# Fitting a minibinder to a helical patch on a bacterial protein

The surface this binder covers is built mostly from helices and neighbouring loops. It offers a stretch of hydrophobic side chains, two tyrosines and a scattering of arginines and histidines. It belongs to an unannotated protein from an Acidimicrobiales bacterium, and the sequence may be just one domain of that protein.

Target: MARCVEIKAEVVSSDEREGGRRAILNYGHTLAHAIEIVGDYSLRHGEAVGVGLVYAAEVAARLGRIDAARVAQHRAVVSGYDLSTTVPVELATEDLIALFARDKKALDGVTFVLDGPNGVETVTGVAPEILRDAMEATR

The starting design is an 83-residue minibinder that meets this surface mainly with its second helix, supported by its third.

Starting design: GEEEAAEAARLAAERAERNRELFNELAERVEEAKEEGPSHEERQEELGEVMMEILILLLNNPTAEERAEFQKLLKEVKRLLRQ

In silico complex, binder last:
């Protein structure tokens, strides 16, 4: 009895303390939030979320964290539920990227929640060129 | 062989239990978003967070049964977000 209860409690507590749950809550959120701000809320929140997931996958692929099949899966899932997968052309890349660094911890690049072989996790120091290239791939 | 298959079955069962718990939490948050209390903006933000978590569940190779449940909740969230 006691060991079974302790094991279950430890697993639940560990899940809540691990960065994985918090990283999941922020997956895709960085671009989604920027789109909402720059677009003056012209996209519905749900539409921005889908674009944010695809963008994060494009960034992760350029960092070698996931392969092209995983990026395609992100697009297929998002578009398969009638959600947008493209950044609106009227929203300038540099305007959106400028909002990523609002967290003052971005000294050596931008911090992003990205998919990878161990699930989503926080990745620091994402170079601006990768952020730009991923933005163009998501249009 | 048999040890690898037994380990895989155990891991699958643990994954299914975790997915069930997450889904139930998400379903409760959707029902709460329908109630009086939060502003429209607060509701839209909460439903957007729920949508993100459902999409992540769909991205992690759900079973056919899980996919059907996640899809149904996602459709409800999309409907609510359009209001």
């Amino acid at each position: 009895m006691a060991r079974c209860v302790e094991i279950k409690a430890e697993v639940v507590s560990s899940d809540e303390r691990e960065g994985g749950r918090r990283a999941i809550l922020n997956y895709g959120h960085t671009l989604a939030h920027a789109i909402e701000i720059v677009g003056d809320y012209s996209l519905r929140h749900g539409e921005a979320v889908g674009v944010g997931l695809v963008y994060a996958a494009e960034v992760a692929a350029r960092l070698g964290r996931i392969d092209a099949a995983r990026v395609a899966q992100h697009r297929a899932v998002v578009s398969g539920y009638d959600l947008s997968t493209t950044v609106p052309v009227e929203l300038a890349t540099e305007d959106l990227i400028a909002l990523f660094a609002r967290d003052k911890k971005a000294l050596d690049g931008v911090t992003f929640v990205l998919d990878g072989p161990n699930g989503v996790e926080t990745v620091t120091g994402v170079a601006p060129e990768i952020l730009r290239d991923a933005m163009e791939a998501t249009r | 062989g048999e040890e690898e298959a037994a380990e895989a079955a155990r891991l699958a069962a643990e994954r299914a239990e975790r997915n069930r718990e997450l889904f139930n939490e998400l379903a409760e948050r959707v029902e709460e978003a329908k109630e009086e209390g939060p502003s429209h903006e607060e509701r839209q933000e909460e439903l957007g967070e729920v949508m993100m978590e459902i999409l992540i569940l769909l991205l992690n190779n759900p079973t056919a049964e899980e996919r059907a449940e996640f899809q149904k909740l996602l459709k409800e969230v999309k409907r609510l977000l359009r209001q």

Every structure here is computed, and every verdict on binding comes from a predicted interface score, not a measurement. Each candidate is made from the current lead, the best design so far, and compared with it. Mutations are always in the binder.

## Candidate 1: Ile56Met

Ile56, in the binder's second helix, rests against target Ile24 and Tyr27. Changing it to methionine is predicted to strengthen binding. Met56 keeps both partners and adds target Val120, probably because a longer, unbranched side chain reaches farther while staying hydrophobic. This becomes the current lead.

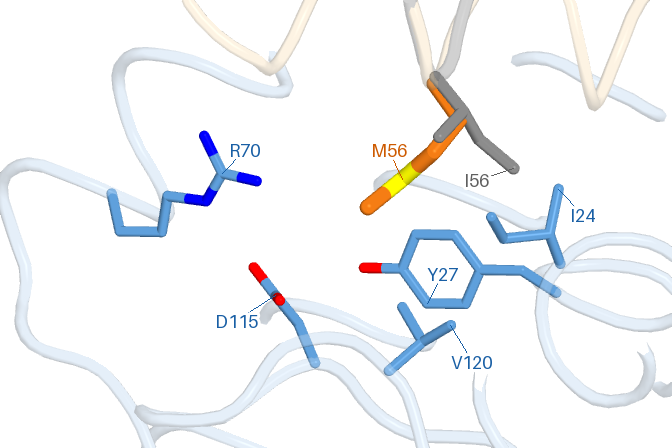
Ile56Met near target Ile24, Tyr27 and Val120, with the old side chain gray, the new one orange and target residues blue. Only one of the repeated predictions is pictured each time, with dashes for its possible hydrogen bonds; only those that persist from model to model count as bonds in the text.

## Candidate 2: Leu59Phe

Also in the second helix, Leu59 nestles against target Gln73, His74 and Val77, while backbone hydrogen bonds link it to Arg70 and Gln73. With phenylalanine here, predicted affinity decreases sharply. The variant cannot be placed reliably on the target, so it is only an inference that the rigid ring fits this spot poorly.

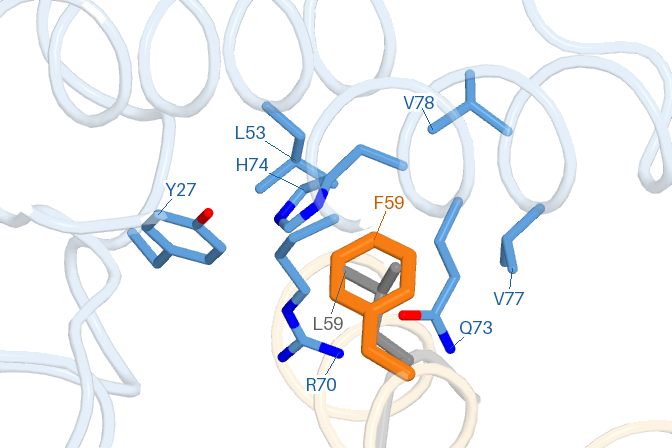
Leu59Phe beside target Arg70, Gln73, His74 and Val77.

## Candidate 3: Met52Phe and Leu59Ile

Met52, in the second helix, touches target Tyr27, Gly28, His29 and Val49, and Leu59 lies against Gln73, His74 and Val77. Mutating them to phenylalanine and isoleucine leaves predicted affinity about the same.

Phe52 trades target Gly28 for Leu25 and Leu53. Ile59 keeps the backbone hydrogen bonds and the contacts with His74 and Val77, while binder Met56 loses target Val120. Gains and losses may cancel, and neither mutation is kept.

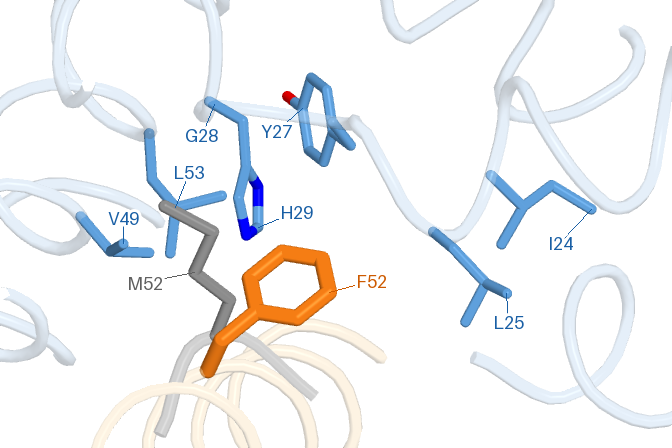
Met52Phe among target Leu25, Tyr27, His29, Val49 and Leu53.

## Candidate 4: Leu55Lys

Leu55 extends from the second helix toward two target leucines, Leu53 and Leu83. A lysine in its place makes the modelled interaction much weaker, and no dependable binding arrangement emerges. The likely trouble is burying a charge among hydrophobic residues, where it gives up water and finds no partner.

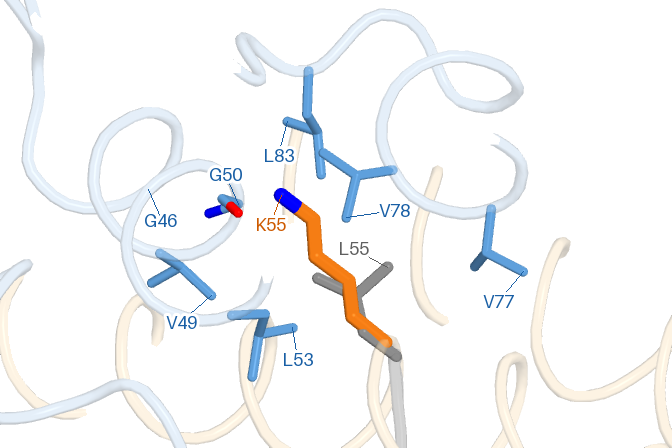
Leu55Lys laid onto the earlier design's pose, near target Val49, Leu53, Val77 and Leu83.

## Candidate 5: Glu25Tyr, Arg29Ile and Leu59Ser

In the binder's first helix, Glu25 forms a salt bridge with target Arg21, and Arg29 grazes target Leu25. Both are mutated along with Leu59, the neighbour of target Gln73, His74 and Val77. The result is inferior by the score.

Neither Tyr25 nor Ile29 holds a lasting target contact. Ser59 hydrogen bonds to target Arg70 but loses the leucine's packing. That loss or the missing salt bridge could be responsible, and this candidate cannot separate them.

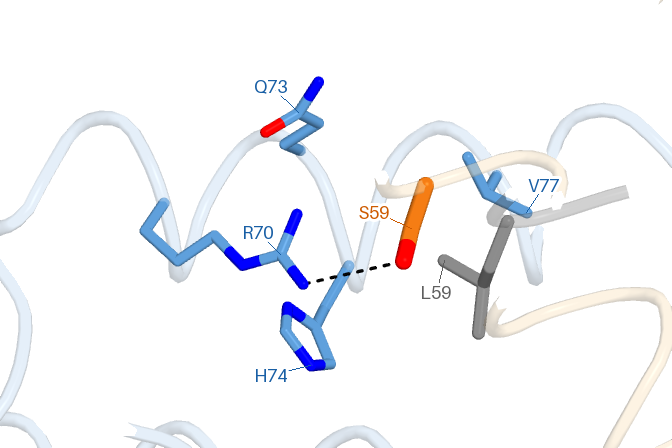
Leu59Ser with target Arg70, Gln73, His74 and Val77.

## Candidate 6: Gln44Leu

Gln44, early in the second helix, has a backbone hydrogen bond with target His45. Swapping in leucine makes little difference to predicted binding. Leu44 only brushes His45, which suggests that the hydrogen bond contributes little. The lead keeps its glutamine.

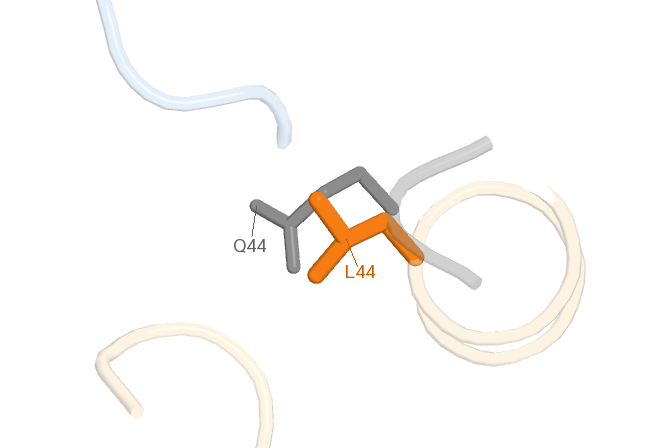
Gln44Leu, with no target residue close enough to be drawn.

## Candidate 7: Leu59Tyr

Tyrosine now replaces the leucine that sits against target Gln73, His74 and Val77. This is predicted to weaken binding greatly, and the model offers no trustworthy placement. A hydroxyl that could form hydrogen bonds apparently does not make up for the ring's shape.

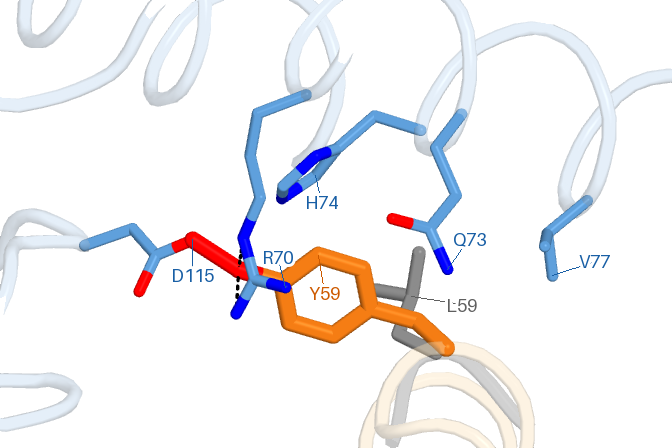
Leu59Tyr near target Arg70, Gln73, His74, Val77 and Asp115.

## Candidate 8: Leu59His

The same leucine, with the same three packing partners, becomes histidine, a smaller and more polar ring. Predicted affinity decreases steeply, and again the binding arrangement is uncertain. Three rings of differing polarity have fared alike, so their flat, rigid shape is the likelier obstacle.

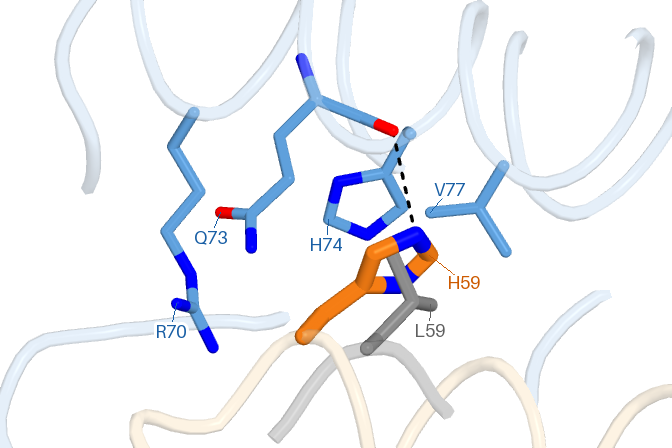
Leu59His alongside target Arg70, Gln73, His74 and Val77.

## Candidate 9: Met52Lys

Met52, which contacts target Tyr27, Gly28, His29 and Val49, changes to lysine. The modelled interaction gets stronger, and this becomes the current lead.

Lys52 lies along target Val49 and Leu53 and hydrogen bonds to the backbone of Ile24 and Leu25. Elsewhere, binder Glu49 gains a hydrogen bond to target His29 and binder Lys78 a salt bridge with target Asp82, though some packing by binder Met51 and Glu53 disappears. Lysine probably works here, unlike at position 55, because its charged tip finds backbone oxygens while its carbon chain covers the hydrophobic surface.

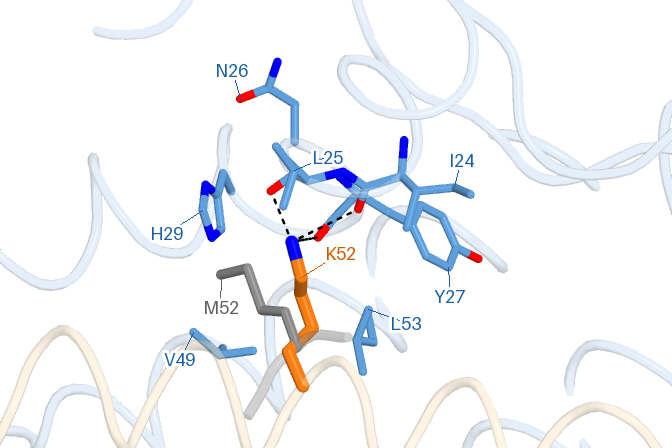
Met52Lys with target Ile24, Leu25, Val49 and Leu53.

## Candidate 10: Leu59Ile and Gln71Glu

Leu59, against target Gln73, His74 and Val77, becomes isoleucine. Gln71, which reaches from the third helix to touch and hydrogen bond with target Tyr81, becomes glutamate. The pair is superior by the score, and both are carried forward.

Ile59 retains its backbone hydrogen bonds and its packing with His74 and Val77, and Glu71 keeps both interactions with Tyr81. Binder Lys52 loses its bond to target Ile24, and the Lys78 salt bridge goes too, so the contacts do not explain the gain. A carboxylate may accept the tyrosine's hydrogen bond better than an amide, but neither mutation is tested alone.

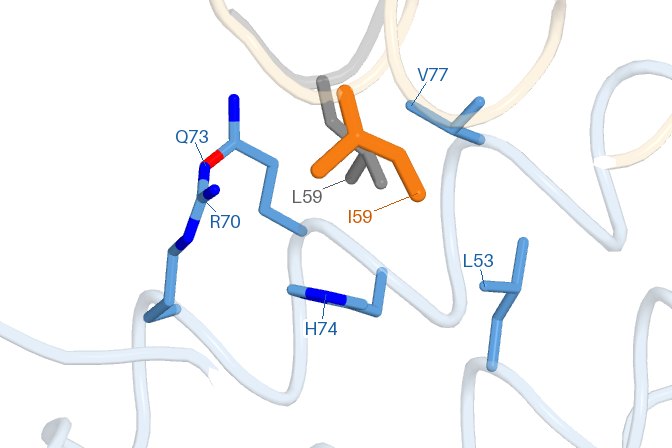
Leu59Ile next to target Arg70, Gln73, His74 and Val77.

## Candidate 11: Leu58Met and Asn60Gln

At the end of the second helix, Leu58 leans on target Tyr81 and Asn60 hydrogen bonds to target Arg70. Lengthening them to methionine and glutamine is predicted to weaken binding considerably.

Met58 still meets Tyr81, but Gln60 only skims Arg70 and Val120, and binder Lys52 loses contacts with target Tyr27 and Leu53. An extra carbon may carry the amide out of hydrogen bonding position, although the methionine could share the blame.

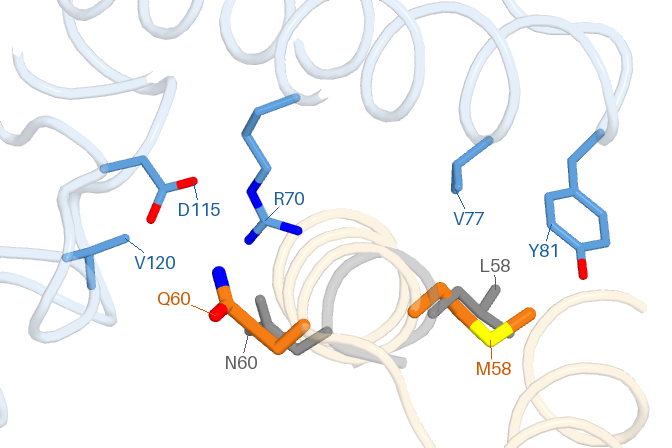
Leu58Met and Asn60Gln near target Arg70, Tyr81 and Val120.

## Candidate 12: Lys75Gln

Lys75, in the third helix, has no persistent contact with the target. With glutamine there, the modelled interaction is essentially unchanged. Gln75 makes only glancing contact with target Tyr81, as suits a position at the rim, and is not kept.

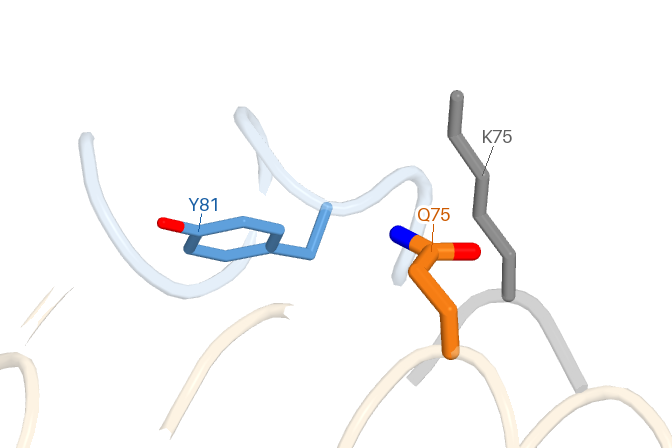
Lys75Gln near target Tyr81.

## Candidate 13: Met51Leu, Lys52Gly and Asn61Thr

Met51, in the second helix, covers target Gly46 and Leu83. Lys52 lies along target Val49 and Leu53 and now hydrogen bonds to the backbone of Leu25 and Tyr27. Asn61, in the loop after that helix, hydrogen bonds to target Gln73. With leucine, glycine and threonine in their places, predicted affinity increases, making this the current lead.

The binder shifts on the target, and Leu51 adds Val49 to its partners. Gly52 and Thr61 make only faint contact, and binder Ile59 loses its backbone bond to target Arg70. Removing the side chain at 52 may let the helix settle differently, but the contacts do not clearly explain the gain, and no single mutation can be credited.

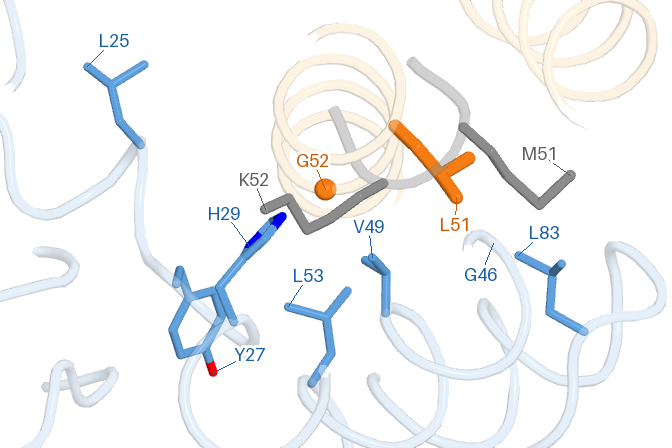
Lys52Gly and Met51Leu with target Gly46, Val49, Leu53 and Leu83.

## Candidate 14: Arg82Ala

Arg82, near the binder's C-terminus, makes no regular target contact in the current lead. Trimming it to alanine leaves predicted binding about level. Ala82 just grazes target Arg44, so the position seems to matter little, and the arginine stays.

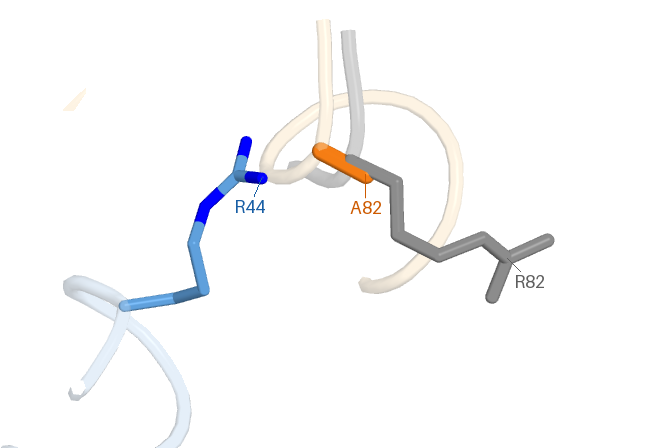
Arg82Ala near target Arg44.

## Candidate 15: Glu53Arg and Arg67Lys

Glu53, in the second helix, rests against target Ile24, and Arg67, in the third, lightly touches target Tyr81. They become arginine and lysine, and the modelled interaction gets far weaker.

Arg53 contacts both Ile24 and Leu25, Lys67 still brushes Tyr81, and binder Ile59 regains its backbone bond to target Arg70. None of that accounts for the drop. Reversing a charge near target Arg21, Glu53's salt bridge partner in the starting design, is one possible cause.

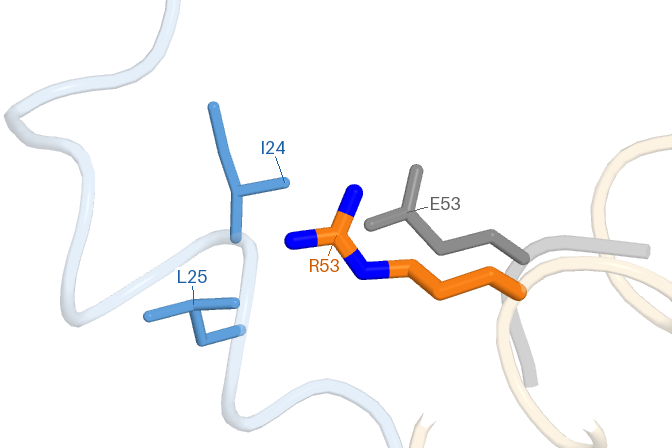
Glu53Arg beside target Ile24 and Leu25.

## Candidate 16: Ala33Trp and Gly52Tyr

Ala33, in the first helix, has no stable target contact, and Gly52 just skims target Val49 and Leu53. Installing tryptophan and tyrosine gives a design that is far inferior by the score.

Trp33 finds no steady partner, while Tyr52 meets target Ile24 and Tyr27. The binder shifts, separating its Leu51 from target Gly46, Leu55 from Leu83, and Leu58 from Tyr81, though other contacts form. The tyrosine may pry the helix out of place. However, an earlier design tolerates phenylalanine here, so bulk alone is an incomplete explanation, and the tryptophan may also contribute.

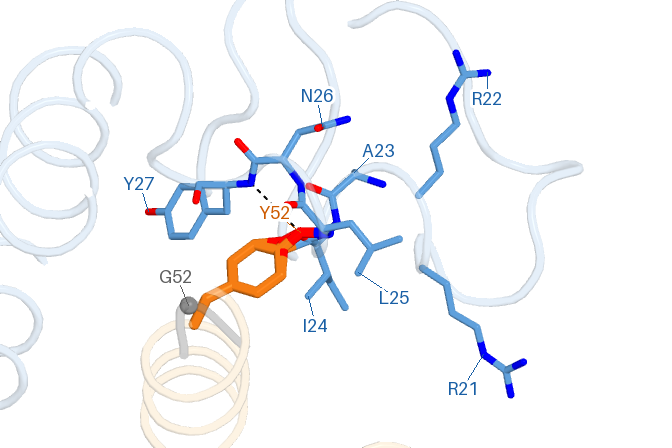
Gly52Tyr near target Ile24, Leu25 and Tyr27.

## Candidate 17: Gln44Asn and Glu53Asp

Gln44 has its backbone hydrogen bond with target His45, and Glu53 lies against target Ile24. Shortening each by one carbon is predicted to weaken binding substantially.

The binder moves, and both new residues keep only a slight touch with those partners. Since leucine is tolerated at 44, suspicion leans toward Asp53, which keeps the charge but has less reach. Asparagine and aspartate also tend to stabilize helices less well, so both could matter.

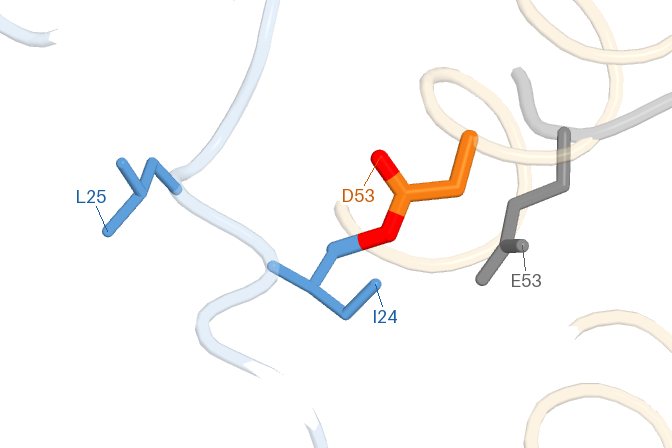
Glu53Asp beside target Ile24 and Leu25.

## What this target wants from a binder

The best design overall is candidate 13, which carries Met51Leu, Met52Gly, Ile56Met, Leu59Ile, Asn61Thr and Gln71Glu relative to the start. It is far superior to the starting design by the score, and its interface is predicted with confidence.

Final design: GEEEAAEAARLAAERAERNRELFNELAERVEEAKEEGPSHEERQEELGEVLGEILMLLINTPTAEERAEFEKLLKEVKRLLRQ

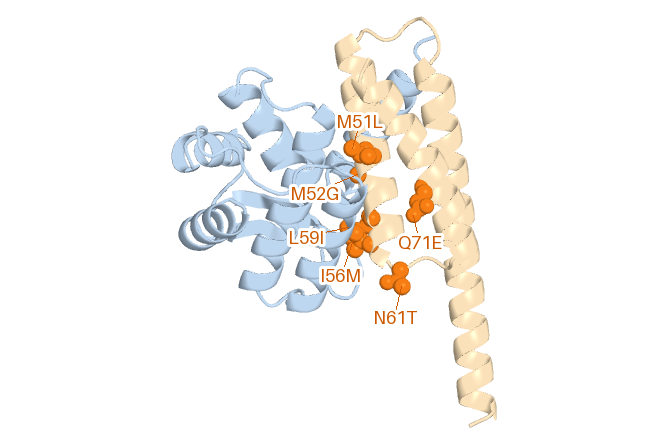
The whole final complex, with the target pale blue, the binder pale orange and the side chains that differ from the start as orange spheres.

The predictions favor a row of non-aromatic hydrophobic side chains along the binder's second helix. Leu51 covers target Gly46, Val49 and Leu83, Leu55 meets Leu53 and Leu83, and methionine at 56 lies against Ile24 and Tyr27. Position 59 suits leucine or isoleucine, facing target His74 and Val77. Position 52 is more adaptable, accepting a lysine that reaches the target's backbone or, alongside other mutations, a glycine.

Around that core, the favored design surrounds target Tyr81 with binder Leu58, Glu71 and Leu74, and adds hydrogen bonds from Glu71 to that tyrosine and from Lys78 to its backbone. It also keeps Asn60 bonded to target Arg70 and Glu53 against target Ile24. Binder positions 44, 75 and 82 each accept a substitution with little predicted effect.

The clearest things to avoid, according to the predictions, are a ring at 59 and a lysine at 55. Serine at 59, tyrosine at 52, arginine or aspartate at 53, and glutamine at 60 also deserve caution, although each appears only in combination with other mutations.